# Nanobody mutations against a response regulator receiver domain

The target is a response regulator receiver domain-containing protein from Reichenbachiella.

Target sequence: MLRKALIVDDEDDIGLMVSRILTKEGLQAEHVNRIAAAKDKVQDGEYQAYLLDLNLPDGTGFDLIPLIRAQSPNARVIVISAHDGVYEMERVAQEKVHTFIKKPFTKSQIIEAIQGLEVQ

Starting nanobody, numbered sequentially rather than by an antibody scheme: EVQLVESGGRLVRTGGSLRLSCAASGFTFSLHAMGWFRQAPGKEREVVAAIRSYFGSTTHASFVKGRFTISRDNAKNTVYLQMNSLKPEDTAVYYCAALLLIITSGTYIPYYWGQGTQVTVSS

Modelled complex:
């Protein structure tokens, strides 16, 4: 089965870099840079992993998580954010996010976050 | 509704062995790191062992070095703690937890807890 990942990040250079990392690891990666576009992708497709920036031009990446859960309850939700304050970590716990990565990150940290999809 | 139900705690003699189980439901178990914690009377809850969702990578507290082993069975939504060479100081309530992995620091933050199972080690 081809594994798919959706990257939601308003910094297009980061979205491209993460997409290239995931593609090299054998995933089909798609990138969008705002919540509205991400909602369309969530509704139209199923992804095994969602990599979400929290700060987007049209809102917070947290708003995507309930939609993802409704469409793909078994998908891995990964938050990538420059901010790890009390509010963000409380929301991460409330939304049952599986993995958190603080910006800046390394290639190996992105690869680590999508590991274990083969162990299911 | 998330549930973590520990079982297997009982009275054992010094030097004995015990296996704890934690049955999980209400979340996608295979995607979460899991851990065992313990709390002795009058002490703060402390981490015993943790296991990642992928590759089965484990960490163990230094005070259980070589004596305890964490494992998981994703098909049964269950995490285990094998406890060998038990000592009276291992007496505690043992808690199962679901963990957030913070990759950049390699740390775990527990956010789902079980009710605990009592382990008592007698001399």
């Amino acid at each position: 089965m081809l594994r798919k990942a959706l990257i939601v990040d308003d910094e297009d250079d980061i979205g491209l870099m993460v997409s290239r990392i995931l593609t090299k690891e054998g995933l089909q990666a798609e990138h969008v840079n705002r919540i509205a576009a991400a909602k369309d992708k969530v509704q139209d497709g199923e992804y095994q992993a969602y990599l979400l920036d929290l700060n987007l031009p049209d809102g917070t990446g947290f708003d995507l998580i309930p939609l993802i859960r409704a469409q793909s309850p078994n998908a891995r939700v990964i938050v990538i954010s420059a901010h790890d304050g009390v509010y963000e970590m409380e929301r991460v716990a409330q939304e049952k996010v599986h993995t958190f990565i603080k910006k800046p990150f390394t290639k190996s940290q992105i690869i680590e976050a999508i590991q274990g999809l083969e162990v299911q | 509704e998330v549930q973590l139900v520990e079982s297997g705690g009982r009275l054992v003699r010094t030097g004995g062995s015990l296996r704890l189980s934690c049955a999980a439901s209400g979340f996608t178990f295979s995607l979460h790191a899991m851990g065992w914690f313990r709390q002795a009377p009058g002490k703060e809850r402390e981490v015993v062992a943790a296991i990642r969702s992928y590759f089965g990578s484990t960490t163990h507290a230094s005070f259980v070095k070589g004596r305890f082993t964490i494992s998981r069975d994703n098909a049964k939504n269950t995490v285990y703690l094998q406890m060998n060479s038990l000592k009276p100081e291992d007496t505690a309530v043992y808690y199962c937890a679901a963990l957030l992995l913070i990759i950049t620091s390699g740390t775990y933050i527990p956010y789902y807890w079980g009710q605990g199972t009592q382990v008592t080690v007698s001399s």

All structures and binding effects here come from computer models of the interface, not from measurements.

## CDR3, CDR1 and the target strand

Is the I103F design, mutated in CDR3, a better binder than the starting sequence?

Prediction: No, it is a poorer binder. Binder Ile103 lies against target Thr99, Ile101, Gln109, Glu112 and Ala113, between a strand and a helix, while its backbone hydrogen-bonds to that of target Phe100. The mutant cannot be placed with confidence. A rigid aromatic ring may be too bulky for this groove.

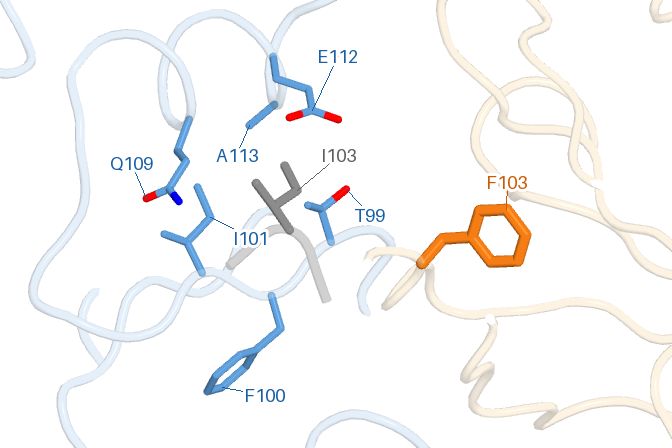
I103F overlaid on the parent pose near target Thr99, Ile101 and Ala113, with the old side chain gray, the new one orange and target residues blue. Here and below, any dashes link polar atoms that lie close in one sampled model; the text counts only contacts that most of the models share.

What consequence does T28V+L31F, in CDR1, have for binding?

Prediction: Binding becomes weaker. In the parent sequence, binder Thr28 hydrogen-bonds to target Asn74 and the backbone of Pro73, and binder Leu31 rests on target His98. Valine lacks threonine's hydroxyl, and phenylalanine needs more room than leucine. No reliable pose emerges, and either mutation could be responsible.

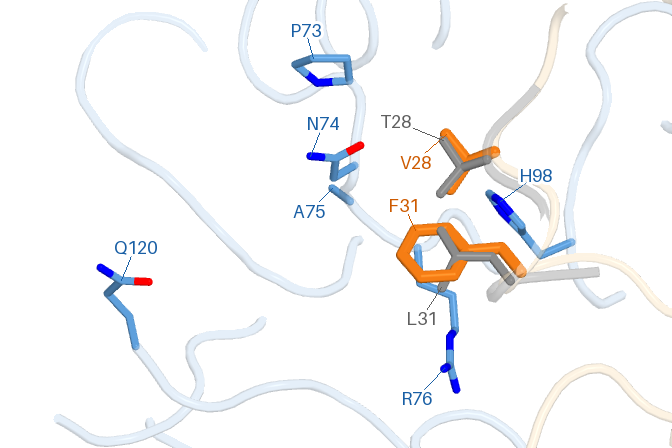
T28V+L31F beside target Pro73, Asn74, Arg76 and His98.

Is the CDR3 pair I102L+T104L likely to hurt the interaction?

Prediction: Yes, it likely hurts a great deal. Binder Ile102 contacts target Met89 and Phe100, and binder Thr104 contacts target Ile101 and Lys102. Both binder residues are beta-branched, which suits an extended backbone. The leucines may weaken that preference or fit less well, although the mutant's placement is uncertain.

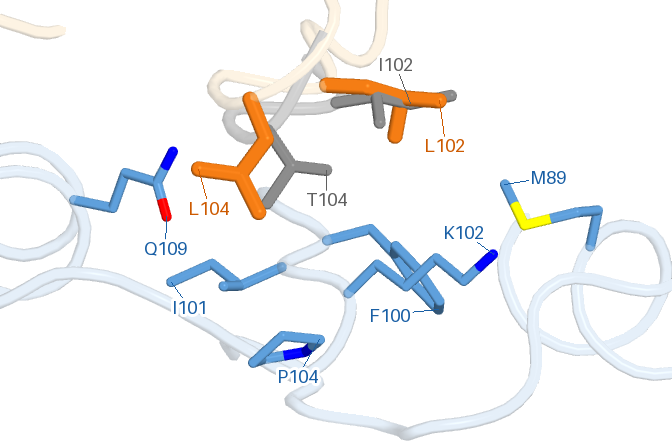
I102L+T104L overlaid on the parent pose near target Met89, Phe100, Ile101 and Lys102.

## Contacts on either side of the strand

What would you expect F55D, in CDR2, to do to the strength of binding?

Prediction: Probably weaken it. Binder Phe55 leans on target Gln115, whereas the aspartate design has no dependable pose. One possible cause is the arrival of a negative charge in the neighborhood of target Glu112.

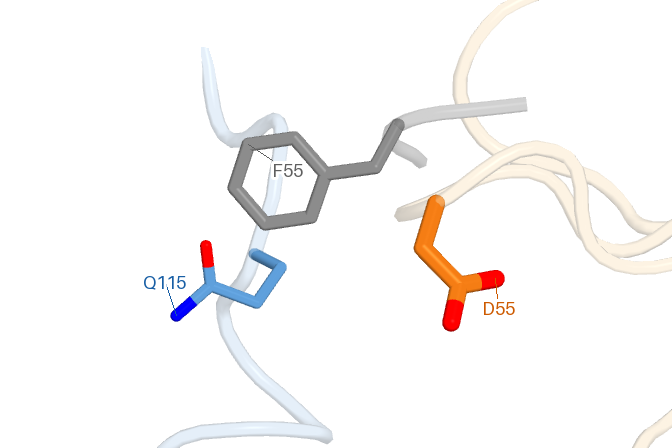
F55D beside target Gln115.

Is L31F+L100Y affinity-enhancing, affinity-reducing or neutral?

Prediction: Strongly affinity-reducing. Binder Leu31 touches target His98, and binder Leu100, in CDR3, nestles against target Val92 and Thr99. With both made aromatic, the model finds no convincing arrangement. L31F also appeared in a milder loss, which casts suspicion on crowding by the tyrosine without isolating it.

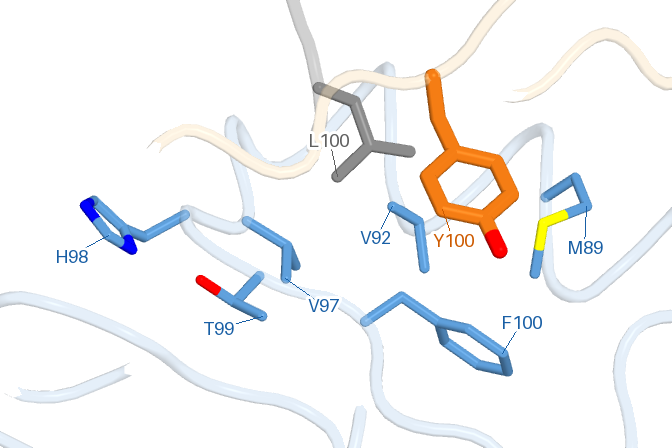
L100Y among target Val92, Val97 and Thr99.

Does Y54G+Y111L, spanning CDR2 and CDR3, give a better binder than the parent sequence?

Prediction: Yes, it is the better binder. Binder Tyr54 hydrogen-bonds to target Glu112 and lies against it and Gln115, while glycine only grazes target Arg76, Gln115 and Gly116. At binder position 111, leucine gives up tyrosine's hydrogen bond to the target Val97 backbone, keeps the contact with target Ala93 and adds one with Lys96.

Leucine may suit the alanine and the nonpolar stem of the lysine, or removing a ring may ease crowding. The contacts do not settle which mutation helps. Both carry forward into the new parent sequence.

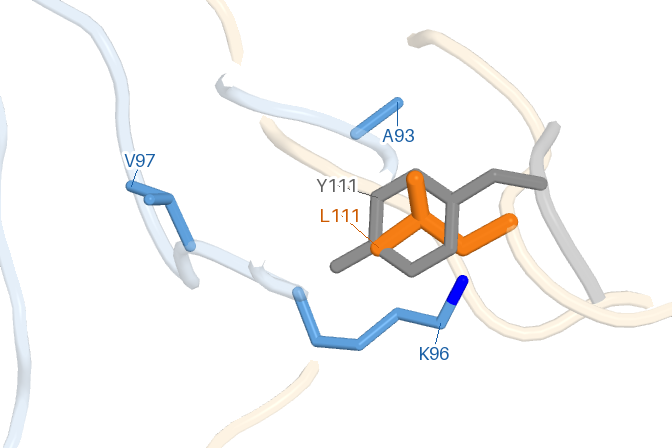
Y111L beside target Ala93, Lys96 and Val97.

## CDR3 along the strand edge

How does I103N affect binding to the target?

Prediction: Binding becomes much weaker. Asparagine is close to isoleucine in size, but it would bring a polar amide to the groove lined by target Ile101 and Ala113. The complex is no longer modelled confidently. Together with I103F, this suggests that the site needs both nonpolar character and a particular shape.

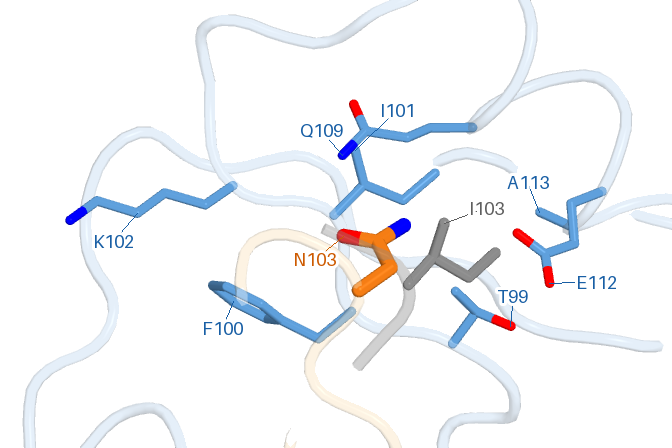
I103N among target Thr99, Ile101, Gln109 and Ala113.

Is L101G+L111W likely to harm the interaction?

Prediction: Yes, probably severely. Binder Leu101 pairs its backbone with those of target His98 and Phe100, and binder Leu111 sits on target Ala93 and Lys96. Glycine could make the paired segment too flexible, and tryptophan could be too large for its site. Without a trustworthy pose, both explanations remain open.

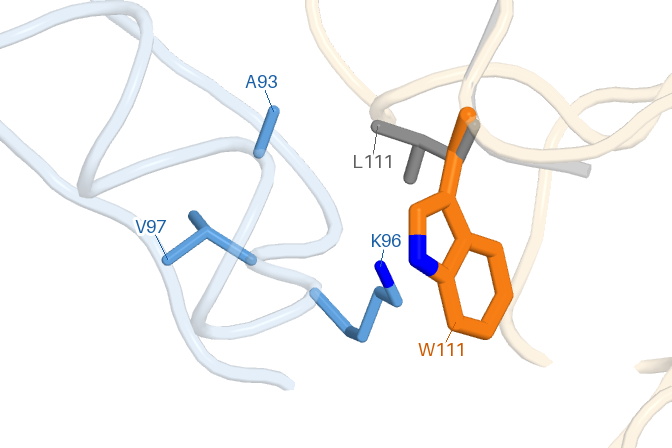
L111W overlaid on the parent pose near target Ala93, Lys96 and Val97.

What, if anything, should L100Y+T104Y do to binding strength?

Prediction: Probably weaken it greatly. In this parent sequence, binder Leu100 meets target Val92, Val97, His98 and Thr99. Binder Thr104 touches target Ile101 and Lys102 and hydrogen-bonds to the latter's backbone. The mutant's pose is unresolved, but a large ring at either end of this stretch might lift it off the target strand.

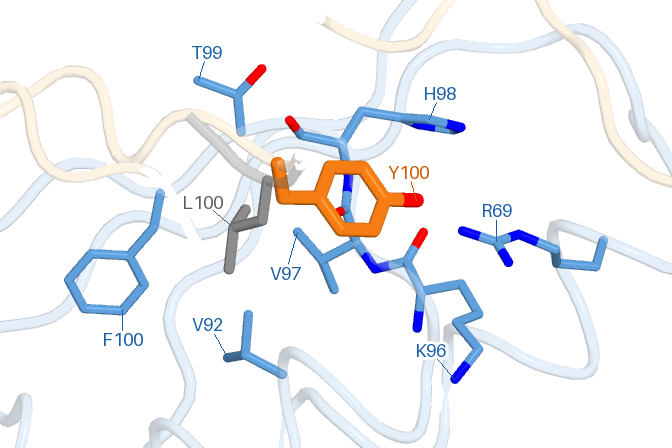
L100Y overlaid on the parent pose near target Val92, Val97, His98 and Thr99.

## CDR1 and CDR3 around target His98

How would you classify L31D+I102M: affinity-enhancing, affinity-reducing or neutral?

Prediction: Sharply affinity-reducing. Binder Leu31 now lies against target Asn74, Arg76 and His98, and binder Ile102 against target Met89 and Phe100. Aspartate might seem a natural partner for the arginine, yet no credible pose supports that pairing. The cost could come from partly burying the charge or from replacing a branched side chain with flexible methionine.

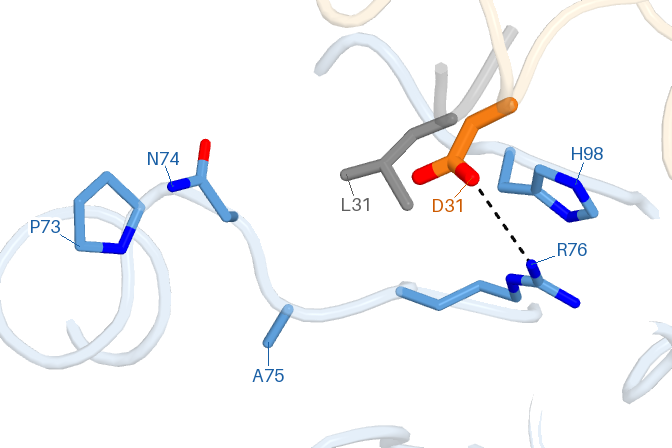
L31D beside target Asn74, Arg76 and His98.

Is the L31N+I103Y design a better binder than the parent sequence?

Prediction: No, it is a far poorer one. The mutations replace the leucine facing target Asn74, Arg76 and His98 and the isoleucine in the strand-side groove, leaving the binding mode uncertain. Since both single mutations of binder Ile103 fare badly, the tyrosine is the likelier culprit, though the asparagine may contribute.

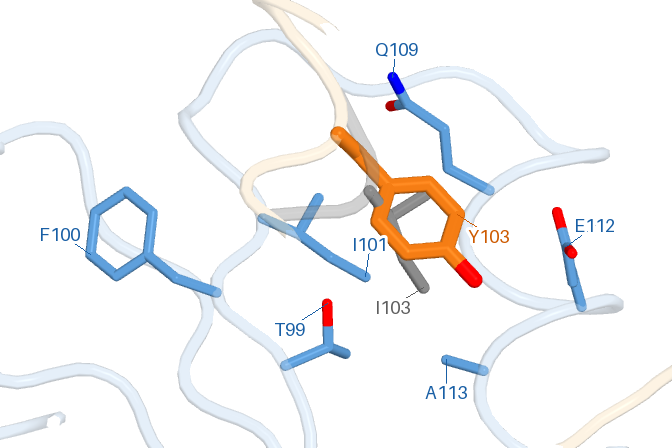
I103Y among target Thr99, Ile101, Glu112 and Ala113.

What consequence does L31S alone have for binding?

Prediction: Binding becomes stronger. Binder Ser31 gives up leucine's packing against target Asn74, stays in contact with Arg76 and His98, and adds a hydrogen bond to Arg76. Elsewhere, binder Thr28 gains a hydrogen bond to the target Asn74 backbone, while binder Thr104 loses its bond to the target Lys102 backbone.

A small hydroxyl side chain plausibly suits this polar patch better than a larger hydrocarbon does. L31S joins the parent sequence.

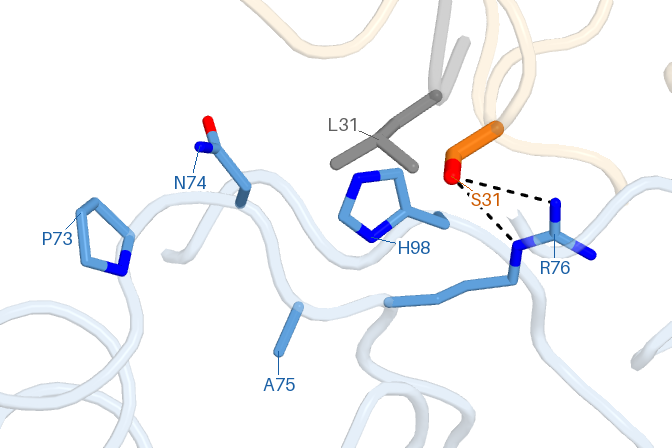
L31S beside target Asn74, Arg76 and His98.

Would H32Y+L101D be likely to hurt the interaction?

Prediction: No, it should actually help. Binder Tyr32 keeps histidine's contact with target His98 and also hydrogen-bonds to the target Lys96 backbone. Binder Asp101 retains the backbone pairing with target His98 and Phe100, which may be why such a different side chain is tolerated. Binder Thr104 regains its bond to target Lys102, while binder Arg52 loses its salt bridge with target Glu112.

The longer reach of tyrosine is a plausible source of the gain, but neither mutation is tested alone. Both enter the parent sequence.

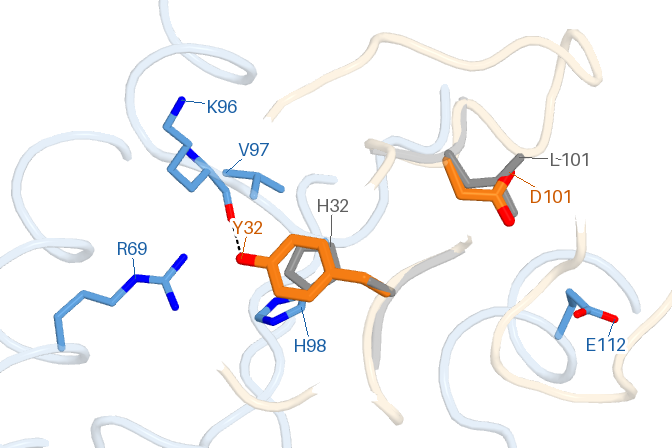
H32Y+L101D with target Lys96, Val97 and His98.

## The target helices and adjoining loops

What would you expect from G54A+L100W?

Prediction: Probably much weaker binding. Binder Gly54 only brushes target Glu112 and Gln115, whereas binder Leu100 fits against target Val92, Val97 and Thr99. The mutant has no well-defined pose. Overfilling by tryptophan would agree with the L100Y designs, although every aromatic tried at this position comes with a second mutation.

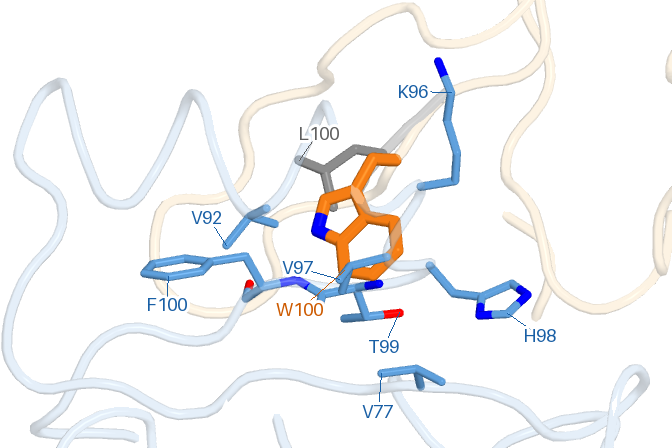
L100W overlaid on the parent pose near target Val92, Val97 and Thr99.

Does L111D count as affinity-enhancing, affinity-reducing or neutral?

Prediction: Affinity-reducing, by a wide margin. Binder Leu111 covers target Ala93 and Lys96, and its backbone hydrogen-bonds to that lysine. Despite the nearby positive charge, the aspartate design cannot be positioned reliably. This patch appears to reward nonpolar contact more than charge pairing.

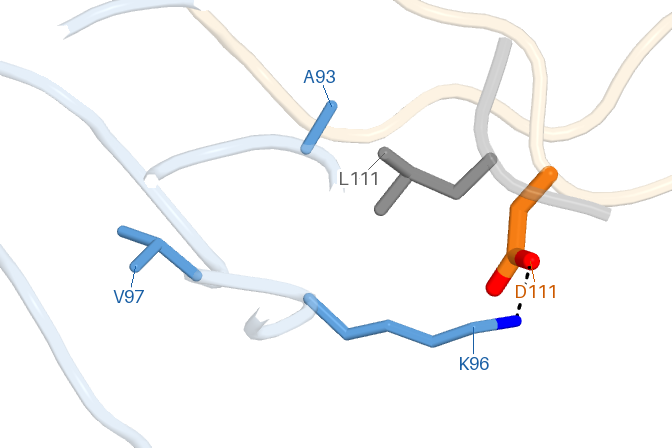
L111D beside target Ala93, Lys96 and Val97.

Does I109M, in CDR3, make a better binder than the parent sequence?

Prediction: No, they are on par. Binder Ile109 skims target Met89 and Ala93, and methionine makes fuller contact with Met89. Meanwhile, binder Ser30 loses a hydrogen bond to target Glu118. The changes may offset each other or both be minor, and the parent sequence keeps isoleucine.

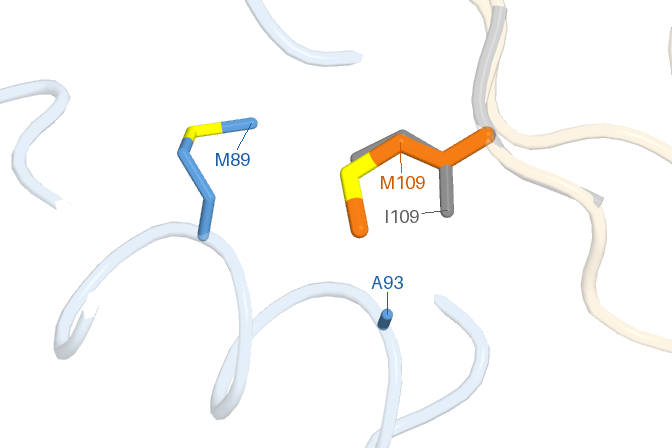
I109M beside target Met89 and Ala93.

What effect does F55Q have on binding?

Prediction: Essentially none. Binder Phe55 rests on target Ile111 and Gln115, while glutamine makes no lasting contact with the target. The ring therefore seems dispensable here. The loss with F55D may reflect aspartate's charge more than the missing ring, though that design had a different parent sequence. Phe55 stays.

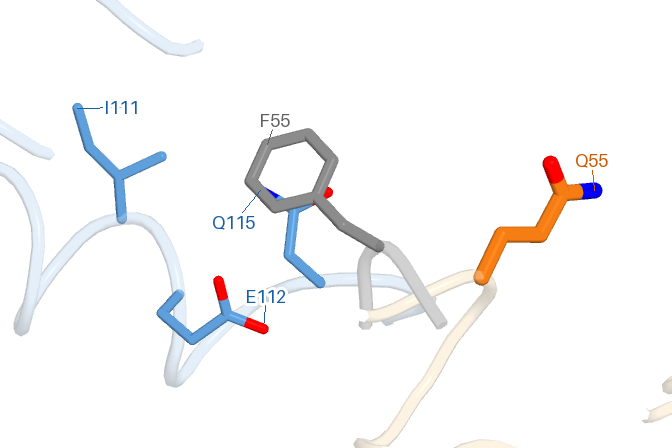
F55Q beside target Ile111, Glu112 and Gln115.

Is Y112R, in CDR3, likely to hurt the interaction?

Prediction: Yes, it likely does. Binder Tyr112 and its arginine replacement both lie against target Lys96, so the contacts alone do not explain the loss. Setting a positive charge beside the lysine may be less favorable than offering it an aromatic face. The parent sequence is retained.

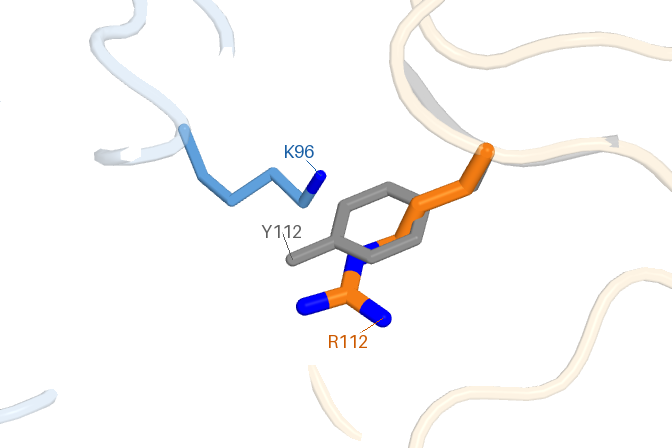
Y112R beside target Lys96.

## The whole interface

The best design overall carries L31S+H32Y+Y54G+L101D+Y111L. It is predicted to bind far better than the starting nanobody, and its interface is modelled with confidence.

Its sequence: EVQLVESGGRLVRTGGSLRLSCAASGFTFSSYAMGWFRQAPGKEREVVAAIRSGFGSTTHASFVKGRFTISRDNAKNTVYLQMNSLKPEDTAVYYCAALLDIITSGTYIPLYWGQGTQVTVSS

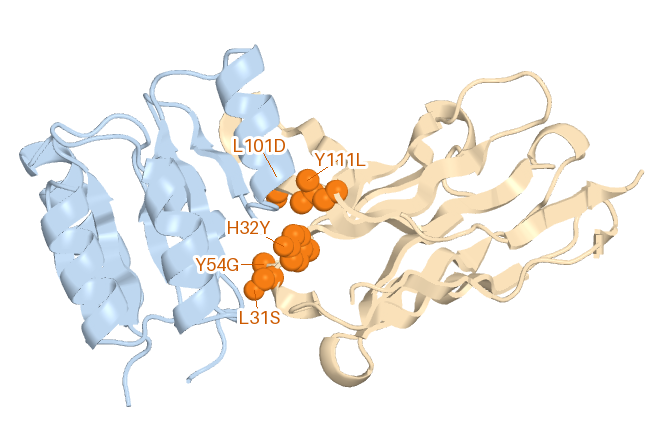
The final complex, with the target pale blue, the binder pale orange and side chains that differ from the start as orange spheres.

The predictions favor a binder whose CDR3 pairs with the backbone of target His98 and Phe100 through binder positions 101 and 103. Around that pairing, they favor aliphatic Leu100 and beta-branched Ile102, Ile103 and Thr104. The evidence is clearest for Ile103, since the others change only in paired mutations. Binder position 101 accepts leucine or aspartate. Near target Ala93 and Lys96, the preferred binder residues are a medium-sized nonpolar leucine at 111 and a tyrosine at 112.

In CDR1, the predictions favor hydroxyl-bearing side chains: binder Thr28 toward target Asn74, Ser31 toward target Arg76 and Tyr32 toward the target Lys96 backbone. Other binder positions look less demanding, as 54 can be glycine, 55 glutamine and 109 methionine.

The choices to avoid, by these predictions, are aromatic residues or asparagine at binder position 103, aspartate at 55 or 111, and arginine at 112. Large rings at 100, bulky residues at 104, glycine at 101 and tryptophan at 111 also look unfavorable, on the less direct evidence of paired mutations.